Picture a patch of protein surface that is greasy in the middle and charged around its edge. The middle is built from strand and helix residues with aliphatic, sulfur-containing and aromatic side chains, and it rewards a binder that covers it with well-fitting nonpolar groups. The rim carries acids and an arginine, which reward opposite charge and punish like charge. A binder here has to satisfy both at once, with little room for a side chain of the wrong size or polarity.

The target is the VRR-NUC domain-containing protein from a Candidatus Woesearchaeota archaeon; the sequence shown may be one domain of it. The binder is a nanobody, numbered sequentially along its chain. Every structure and outcome here is computed, not measured: the effect of each replacement is inferred from how a structure prediction model rates the interface.

Target sequence: MSHGKNKHDQALDELELLVRDQYQIVMKNVVYRMPPSRNDAGELDLVGINGDCWDIYEVKSNDGYDKAVSQMERAHLLLGDCAEIRTFYYSGKEKKIVPIHYHKD

Starting nanobody: DVQLQESGGGSVQAGGSLTLSCTASGLGVNNLLVGWYRQAPGKERELIATIAPFDIKAYKDSVQGRFIITRDNTGDNTKSTVTLQMNRLKPEDTAVYYCNTKRPGAEEGTWGQGTRVTVSS

Predicted starting complex, target first:
């Protein structure tokens, strides 16, 4: 049995502590499914909510920037028509929150 | 334009339940983000629950597990009813409850007039 959290989950807990004061609601590990396929499921690592402004964070314990960009694209498909979305990635190694700039040209 | 109508407030004893409704009217309202807020006496208005498309729901920790937000998927795309089922109510839940929605890109959102909930010991 593992006696500790993996690096991803440790980084997620660190991120929550860093940002929780900025939001009315913070959620971790938000599962969603894109209709119509039951198999097109995903998870948002951390979501900070202030009314209609939703900040979406992808957490990495190593270099996973392509995953973070892909998650941002899915977040816009999920929520971009109903909320103001900002997307970030958090490096647990670097202890840095970095905005992800999304272009849809 | 979006129009909102709130209902369901009232007085209950601690441990009781109430159901609040927020009915939205307008084009495309069934796809909007809807939030429930409350304002207790002497406190700031706080977001306590919200529902987004794809059945994504969020709750403030103080109501998680007791409150259930749902959206009625029946009807056409010009009407939407969002329901807040409030269970195991506590005196601390006493507040005026408001629903809110905003079209993306709009300058202002739409608020209901509020519905009062009183929970007695």
């Amino acid at each position: 049995m593992s006696h500790g959290k993996n690096k991803h989950d440790q980084a997620l807990d660190e991120l929550e502590l860093l940002v929780r004061d900025q939001y009315q609601i913070v959620m971790k590990n938000v599962v969603y499914r894109m209709p119509p396929s039951r198999n097109d499921a995903g998870e948002l690592d951390l979501v900070g909510i202030n009314g209609d402004c939703w900040d979406i964070y992808e957490v990495k314990s190593n270099d996973g920037y392509d995953k973070a960009v892909s998650q941002m694209e899915r977040a816009h498909l999920l929520l971009g028509d109903c909320a103001e979305i900002r997307t970030f990635y958090y490096s647990g190694k670097e202890k840095k929150i970095v905005p992800i700039h999304y272009h849809k040209d | 334009d979006v129009q909102l109508q709130e209902s369901g407030g009232g007085s209950v004893q601690a441990g009781g339940s109430l159901t609040l409704s927020c009915t939205a009217s307008g084009l495309g309202v069934n796809n909007l983000l809807v939030g429930w807020y409350r304002q207790a006496p002497g406190k700031e208005r706080e977001l306590i629950a919200t529902i987004a498309p794809f059945d994504i729901k969020a709750y403030k920790d103080s109501v998680q597990g007791r409150f259930i937000i749902t959206r009625d998927n029946t009807g056409d795309n010009t009407k939407s009813t969002v329901t807040l089922q409030m269970n195991r109510l506590k005196p601390e839940d006493t507040a005026v409850y408001y629903c809110n929605t905003k079209r993306p890109g709009a300058e202002e959102g739409t608020w209901g007039q509020g519905t009062r909930v009183t929970v007695s010991s």

In the starting model, the second binding loop (CDR2) lies over the greasy middle. Binder Phe54 touches target Pro35 and Leu78, binder Ile56 reaches target Tyr32, Trp54 and Leu78, and binder Ala58 sits on target Ile25 and Met27. From CDR1, binder Leu33 meets target Asp52, Trp54 and Cys82. In CDR3, binder Lys102 forms a salt bridge with target Asp52, and binder Pro104 lies against target Asp81 and Cys82. This design is the first incumbent, and each candidate is compared with the incumbent of the moment.

What happens when a CDR2 proline near an acidic loop becomes a long, positive side chain, Pro53→Arg?

Result: a predicted tie, so the incumbent stays. Pro53 rests on target Cys82; Arg53 gives that up and forms a salt bridge with target Asp81. Binder Ile56 also gains target Leu79, and the backbone of binder Gly105 hydrogen-bonds to target Glu84. Perhaps the new charge pairing only pays for the lost nonpolar contact.

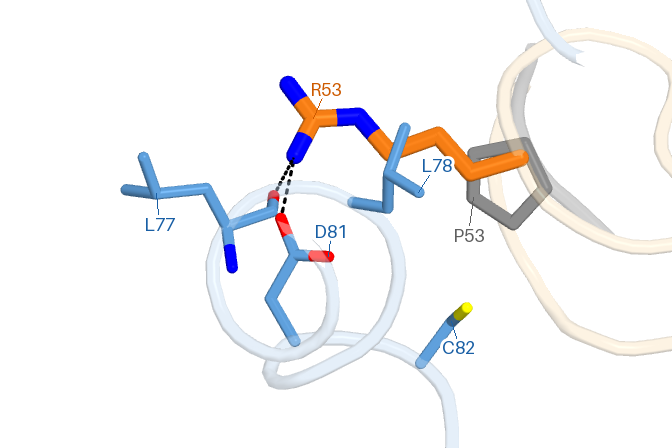
Pro53→Arg beside target Leu77, Leu78, Asp81 and Cys82, with the old side chain gray, the new one orange and the target's residues blue. In every panel, a dashed line is a polar contact in that particular model; the text follows the consensus of the predictions, so the two can differ.

Can CDR2 be trimmed and given a negative charge, with Ile56→Ala/Lys57→Ala/Tyr59→Glu?

Result: again no predicted change, and the incumbent stays. Ile56 covers target Tyr32, Trp54 and Leu78, while Ala56 keeps only Trp54. Positions 57 and 59 make only light contact before and after. Two new backbone-to-backbone hydrogen bonds appear, from binder Phe54 to target Arg33 and from binder Gly105 to target Asp81. These may offset the smaller nonpolar surface, but three replacements together cannot show which matters.

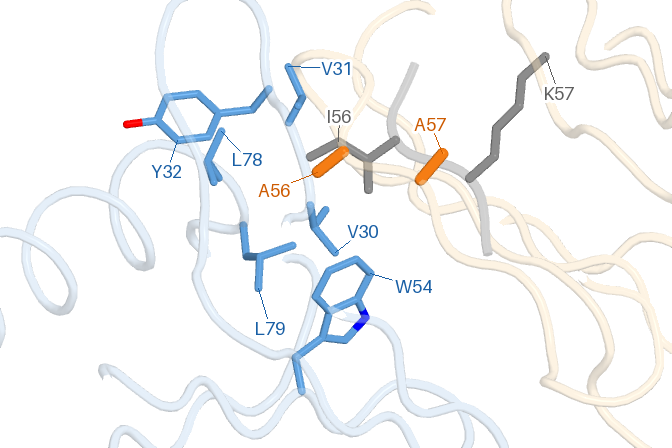
Ile56→Ala/Lys57→Ala near target Val30, Val31, Tyr32, Trp54, Leu78 and Leu79.

Does reshaping the nonpolar side chains help, through Leu33→Ile/Pro53→Tyr/Ile56→Leu?

Result: this candidate underperforms in silico, and the incumbent stays. Ile33 keeps target Trp54 and Cys82 and adds Ala83, but leaves Asp52. Tyr53 has only a loose hold on target Leu78 and Cys82. Leu56 swaps target Tyr32 and Leu78 for Leu79, keeping Trp54. Nearby, binder Thr50 shifts from target Trp54 to Ile49. All three new side chains are still largely nonpolar, so the likelier problem is fit, though the blame cannot be divided.

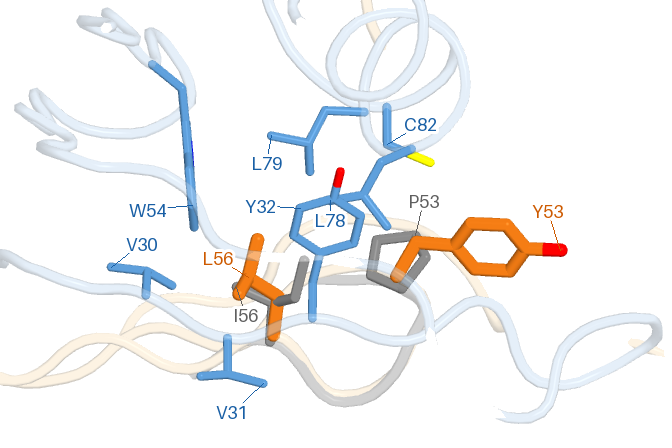
Ile56→Leu/Pro53→Tyr near target Val30, Val31, Tyr32, Trp54, Leu78, Leu79 and Cys82.

What if polarity and charge enter the loops, with Leu32→Phe/Phe54→Gln/Ala58→Arg?

Result: a large predicted loss; the incumbent stays. The model finds no reliable placement for this candidate, so there are no new contacts to interpret. What is at stake is clear from the old ones: Phe54 on target Pro35 and Leu78, and Ala58 on target Ile25 and Met27. Leu32 has no steady contact to lose. Putting polar Gln and charged Arg over nonpolar neighbors is a plausible cause, but the replacements are not separated.

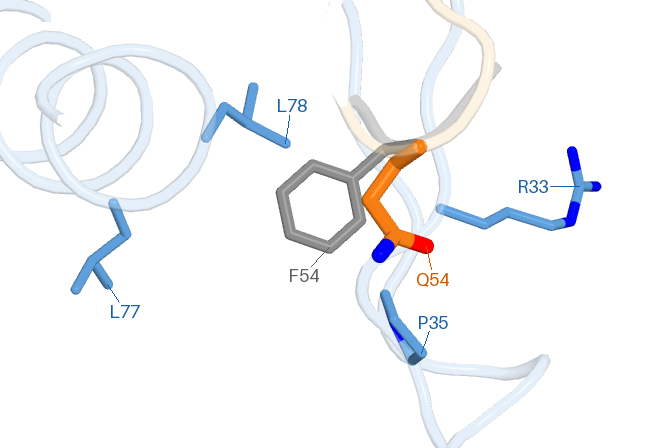
Phe54→Gln, laid onto the earlier design's pose, near target Arg33, Pro35, Leu77 and Leu78.

Is there space in CDR1 for a much larger aromatic, Leu33→Trp?

Result: the candidate draws level with the incumbent in silico and is not carried forward. Leu33 touches target Asp52, Trp54 and Cys82. Trp33 holds Asp52 and Cys82, gains Gly51 and Ala83, and loses Trp54. Elsewhere, binder Phe54 gains target Met34 and a backbone-to-backbone hydrogen bond with Arg33, while binder Ile56 trades target Leu78 for Val30. The larger ring seems to exchange contacts more than add to them.

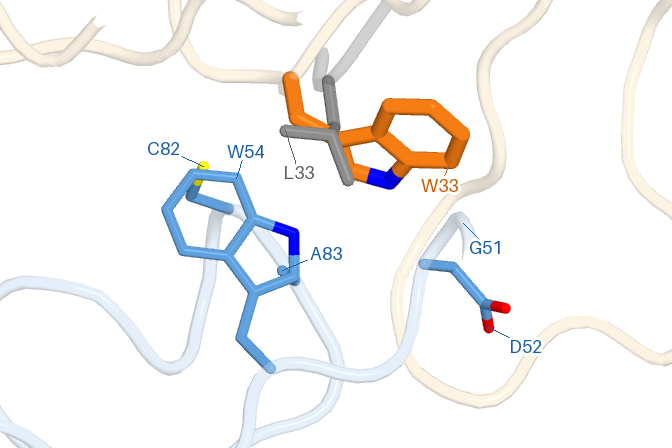
Leu33→Trp near target Gly51, Asp52, Trp54, Cys82 and Ala83.

What does one added hydroxyl do at the CDR2 aromatic, Phe54→Tyr?

Result: a predicted gain, and this candidate becomes the incumbent. Phe54 meets target Pro35 and Leu78. Tyr54 keeps both, adds Arg33 and Met34, and its backbone hydrogen-bonds to the backbone of Arg33. Binder Ile56 also picks up target Leu79. Tyrosine keeps the aromatic ring while tolerating polar surroundings, which may suit a spot between greasy residues and an arginine.

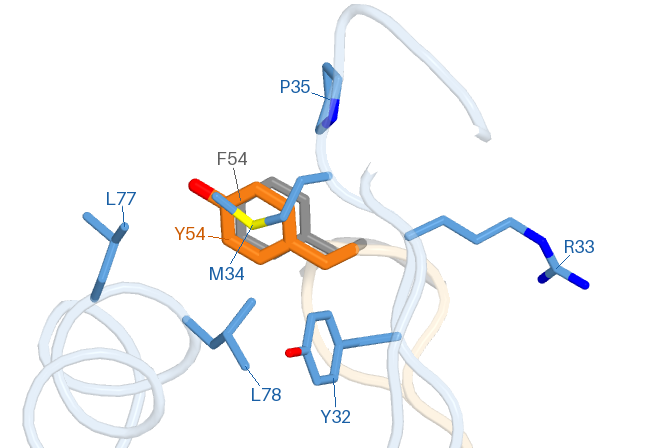
Phe54→Tyr near target Tyr32, Arg33, Met34, Pro35, Leu77 and Leu78.

With Tyr54 in place, what does the combination Ala58→Thr/Tyr59→Trp/Pro104→Val do?

Result: it outperforms the incumbent in silico and takes its place, all three replacements included. Ala58 touches target Met27; Thr58 reaches Met27, Val30, Ile49 and Trp54. Tyr59 has only glancing contact with target Ile25 and Met27, whereas Trp59 sits firmly on Met27. Pro104 rests on target Cys82, and Val104 covers Asp81, Cys82 and Ala83. Binder Ala52 loses its contact with target Trp54. More nonpolar coverage may explain the gain, but no single replacement can claim it yet.

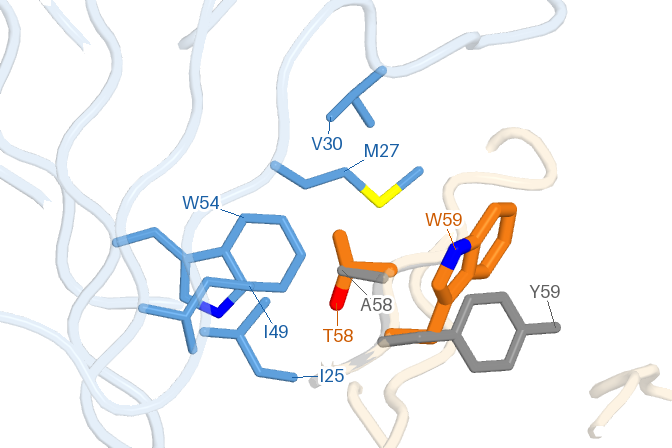
Ala58→Thr/Tyr59→Trp near target Ile25, Met27, Val30, Ile49 and Trp54.

Can the small CDR2 residue facing the middle of the patch become a large ring, Ala52→Phe?

Result: a large predicted loss, and the incumbent stays. Ala52 lies close to target Trp54, Leu79 and Cys82 with only light contact. With Phe52 the model no longer settles on a dependable pose. Phenylalanine is nonpolar, as the surroundings are, so size is the likelier fault: there may be no room for a ring.

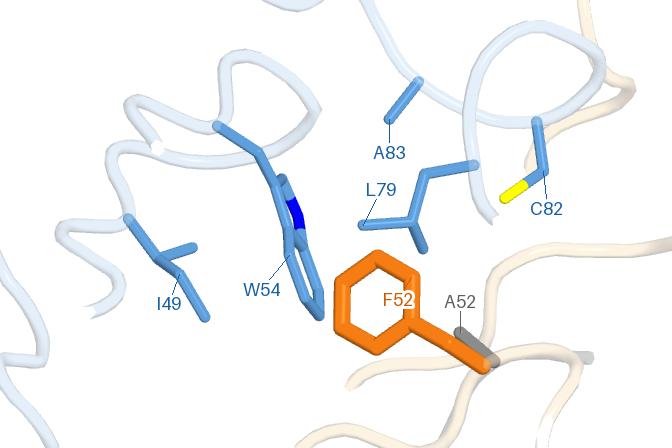
Ala52→Phe, laid onto the earlier design's pose, near target Ile49, Trp54, Leu79, Cys82 and Ala83.

How much depends on the CDR3 valine? Val104→Pro puts the original residue back.

Result: nothing measurable by this prediction; the two tie, and the incumbent keeps Val104. Both side chains touch target Asp81, Cys82 and Ala83. Two compact nonpolar residues appear interchangeable here, which suggests that valine was not the main source of the earlier combined gain.

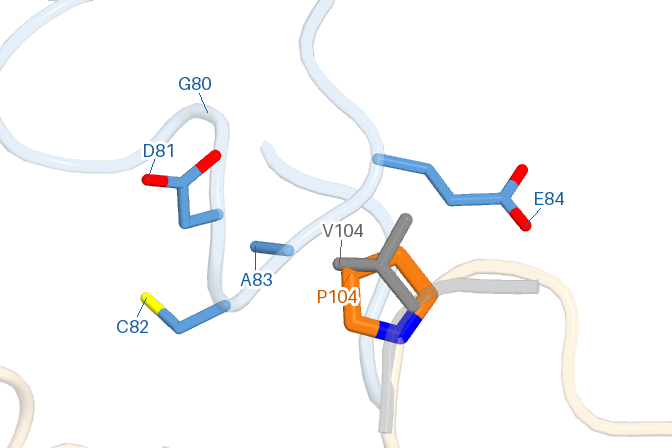
Val104→Pro near target Gly80, Asp81, Cys82, Ala83 and Glu84.

Binder Asp55 sits in CDR2 near a target arginine. What if its charge gives way to a ring, Asp55→Phe?

Result: the candidate matches the incumbent in silico, and the incumbent stays. Asp55 forms a salt bridge with target Arg33. Phe55 loses that pairing but still lies against the same arginine. Contact with the ring may make up for the lost charge attraction, or the salt bridge may add little to begin with.

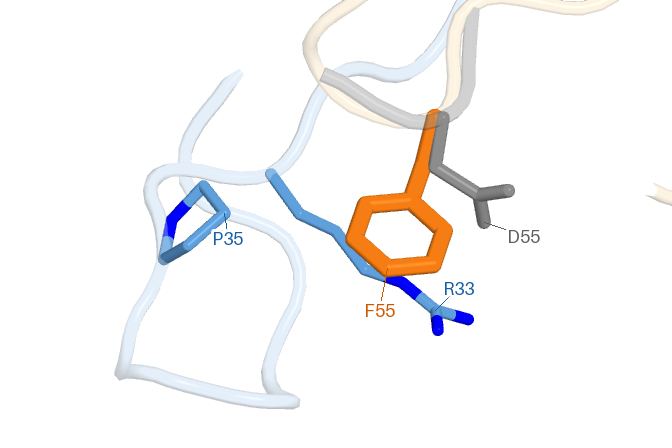
Asp55→Phe near target Arg33 and Pro35.

What if the side chain keeps nearly the same size but loses its charge, Asp55→Asn?

Result: no predicted difference, so the incumbent is unchanged. The salt bridge with target Arg33 disappears, and Asn55 is left only grazing target Val31 and Arg33. No replacement contact makes up for it this time, which favors the view that the salt bridge counts for little in this prediction.

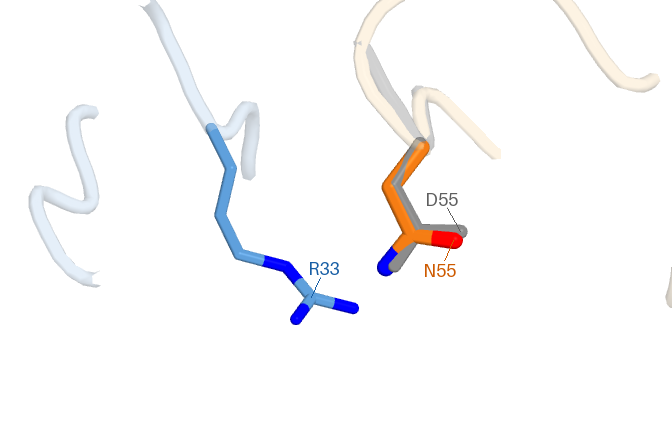
Asp55→Asn near target Arg33.

And if the charge is reversed to face the arginine with a like charge, Asp55→Lys?

Result: another predicted tie; the incumbent stays. Lys55 still touches target Arg33, now without a salt bridge. Like charges would be expected to repel, yet no penalty appears. The contacts do not explain why, though a rim position open to water could be forgiving.

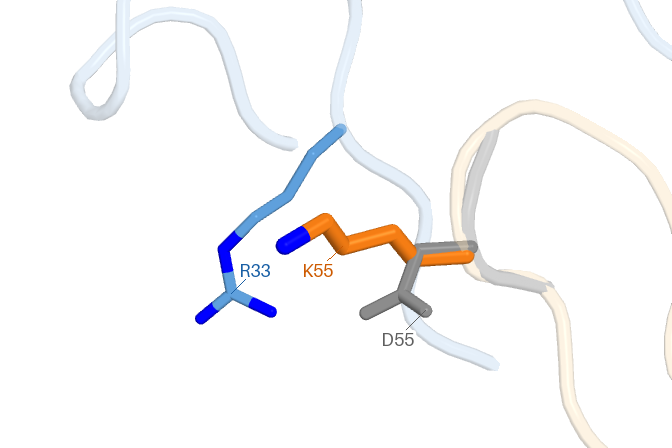
Asp55→Lys near target Arg33.

What follows from changing three contact positions together, Leu33→Gly/Asp55→Glu/Thr58→Arg?

Result: a large predicted loss, and the incumbent stays. The model offers no trustworthy pose, so only the old contacts can be read: Leu33 on target Asp52, Trp54 and Cys82, Asp55 paired with target Arg33, and Thr58 on target Met27, Val30, Ile49 and Trp54. Glu55 preserves the negative charge, so it is the least suspect. Losing the leucine side chain and burying an arginine are both plausible causes.

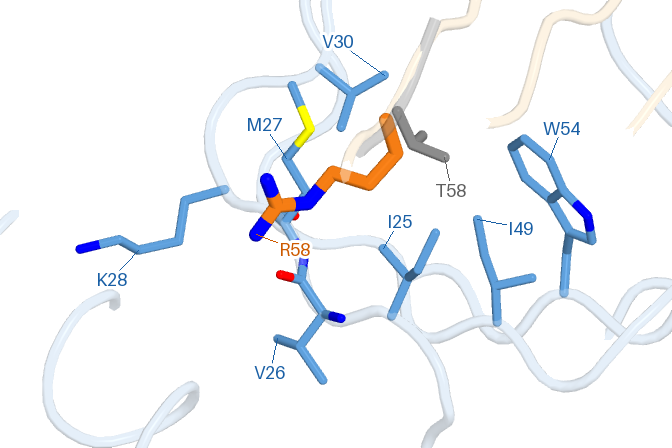
Thr58→Arg, laid onto the earlier design's pose, near target Ile25, Val26, Met27, Lys28, Val30, Ile49 and Trp54.

Can more acid and a larger aromatic work together, as Asn31→Asp/Pro53→Glu/Tyr54→Trp?

Result: a predicted loss, so the incumbent stays. Trp54 retains every contact of Tyr54, with target Arg33, Met34, Pro35 and Leu78, and its side chain adds a hydrogen bond to the backbone of Leu78. Asp31, like Asn31, only brushes target Cys82. Glu53, however, replaces a proline resting on Cys82 and brings a negative charge close to target Asp81. Binder Asp55 also loses its salt bridge, and binder Ile56 loses Leu78. Repulsion at position 53 is a reasonable suspect, though not an isolated one.

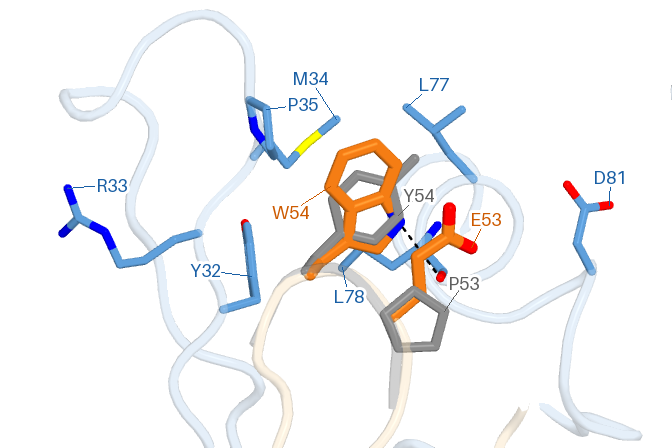
Tyr54→Trp/Pro53→Glu near target Tyr32, Arg33, Met34, Pro35, Leu77, Leu78 and Asp81.

Does the aromatic at the end of CDR2 need to be tryptophan, or will Trp59→Phe do?

Result: it does just as well in silico, and the incumbent keeps Trp59. Trp59 lies on target Met27; Phe59 makes only light contact with Ile25, Val26 and Met27. The weaker contact costs nothing in the prediction, so the bigger ring does not seem essential.

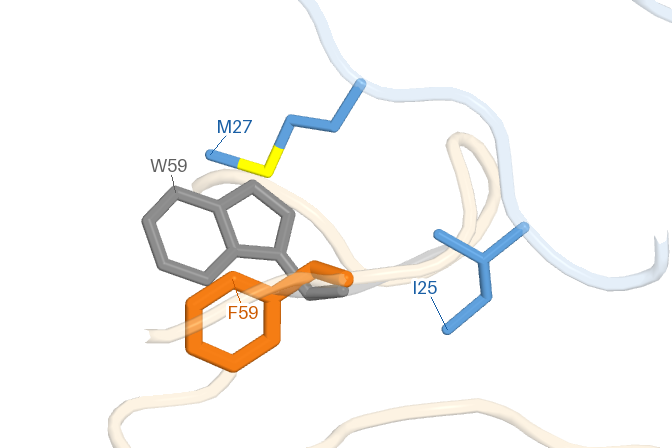
Trp59→Phe near target Ile25 and Met27.

What does Thr58→Arg do when it is the only replacement?

Result: a large predicted loss; the incumbent stays. Thr58 touches target Met27, Val30, Ile49 and Trp54, and with Arg58 no reliable pose remains. A long, charged side chain probably suits neither the space nor the nonpolar company. Because it acts alone here, Arg58 is enough to account for the collapse of the earlier triple that contained it, leaving Gly33 and Glu55 unjudged.

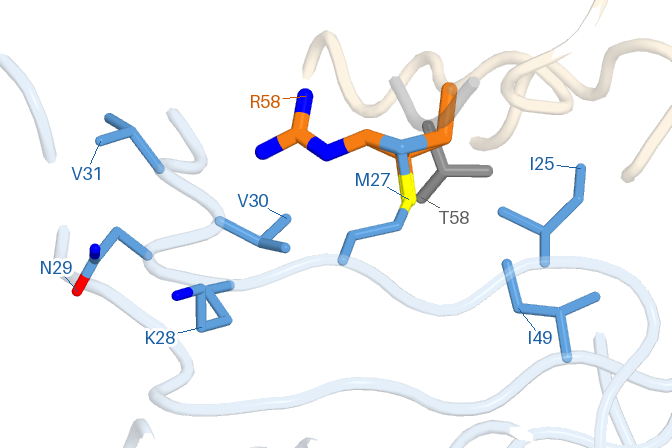
Thr58→Arg near target Ile25, Met27, Lys28, Asn29, Val30, Val31 and Ile49.

How does CDR2 cope with losing side chains and gaining an acid, Thr50→Gly/Tyr54→Asp/Asp55→Gly?

Result: the candidate falls far behind in silico, and the incumbent stays. Again the pose is unreliable. Tyr54 had covered target Arg33, Met34, Pro35 and Leu78, Asp55 had paired with Arg33, and Thr50 had lightly touched Ile25, Ile49 and Trp54. Swapping the aromatic for a small acid is the most obvious injury, since Asp55 tolerates other replacements, but glycine's flexibility could contribute.

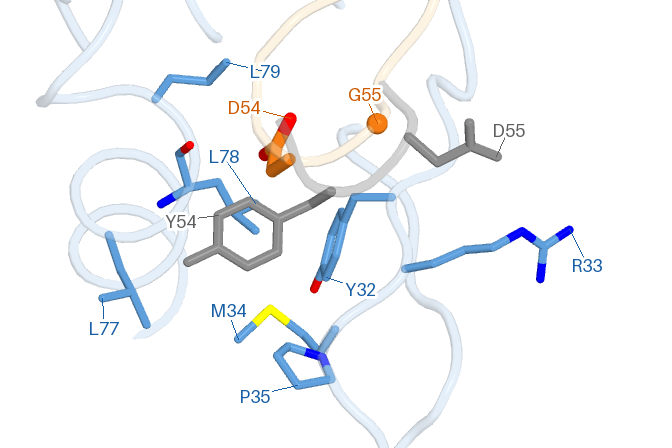
Tyr54→Asp/Asp55→Gly, laid onto the earlier design's pose, near target Tyr32, Arg33, Met34, Pro35, Leu77, Leu78 and Leu79.

Is greasiness alone enough at position 54, as in Tyr54→Ile?

Result: no; the candidate underperforms in silico, and the incumbent stays. Ile54 still touches target Pro35 and Leu78, but the contacts with Arg33 and Met34 and the backbone hydrogen bond to Arg33 are gone. Binder Ile56 also loses Leu78. An aliphatic side chain seems a poor substitute for a broad aromatic ring here.

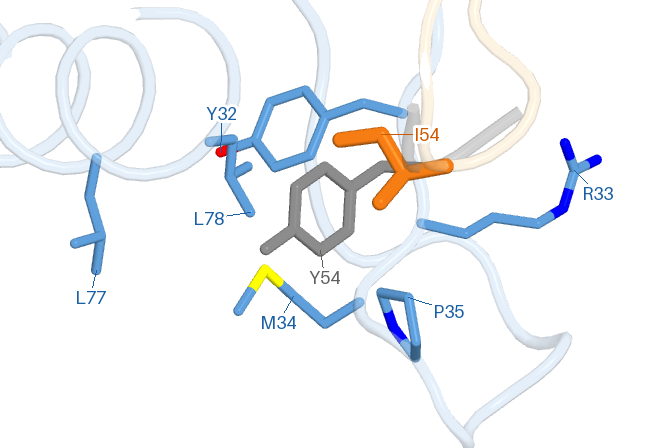
Tyr54→Ile near target Tyr32, Arg33, Met34, Pro35, Leu77 and Leu78.

The best design overall is therefore the starting nanobody with Phe54→Tyr/Ala58→Thr/Tyr59→Trp/Pro104→Val. It has a predicted gain over the start, and the model is confident in its interface.

Final nanobody: DVQLQESGGGSVQAGGSLTLSCTASGLGVNNLLVGWYRQAPGKERELIATIAPYDIKTWKDSVQGRFIITRDNTGDNTKSTVTLQMNRLKPEDTAVYYCNTKRVGAEEGTWGQGTRVTVSS

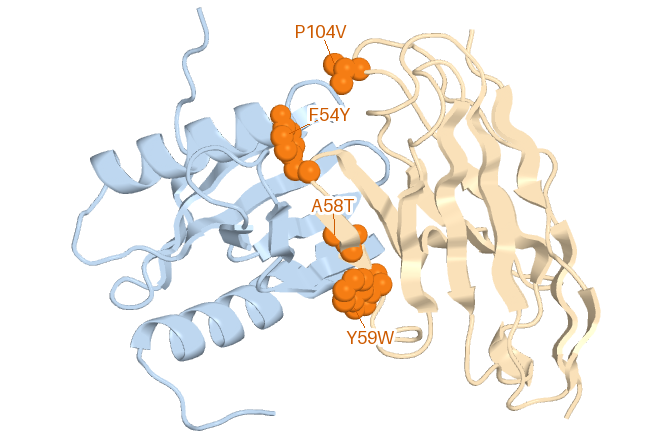
The whole final complex, with the target pale blue, the binder pale orange and the side chains that differ from the start shown as orange spheres.

What does this target want from a binder? The predictions favor an aromatic at binder position 54, facing target Arg33, Met34, Pro35 and Leu78. Tyrosine is the best supported: it beats phenylalanine and isoleucine in direct comparisons, while tryptophan was tried only alongside other replacements. At position 58, on target Met27, Val30, Ile49 and Trp54, they favor a small side chain and speak strongly against arginine. Threonine arrived as part of a winning combination, so its own share is likely but unproven. Position 52 should stay small, since a phenylalanine there ruins the predicted pose.

Other positions look more forgiving. Position 33 accepts leucine or tryptophan against target Asp52 and Cys82. Position 59 accepts tryptophan or phenylalanine, and position 104 accepts valine or proline beside target Cys82. At position 53, proline and arginine score alike, while glutamate near target Asp81 appeared only in a losing combination and is best treated with caution. Position 55 tolerates aspartate, asparagine, lysine and phenylalanine, so a salt bridge seen in a model is not always worth protecting. Binder Ile56 covers much of the greasy middle, but its changes were never tested alone. The pairing of binder Lys102 with target Asp52 makes chemical sense and was never tested at all.

In short, the predictions favor matching the greasy middle with side chains of the right size, keeping long charged groups out of it, and spending less effort on charge at the rim.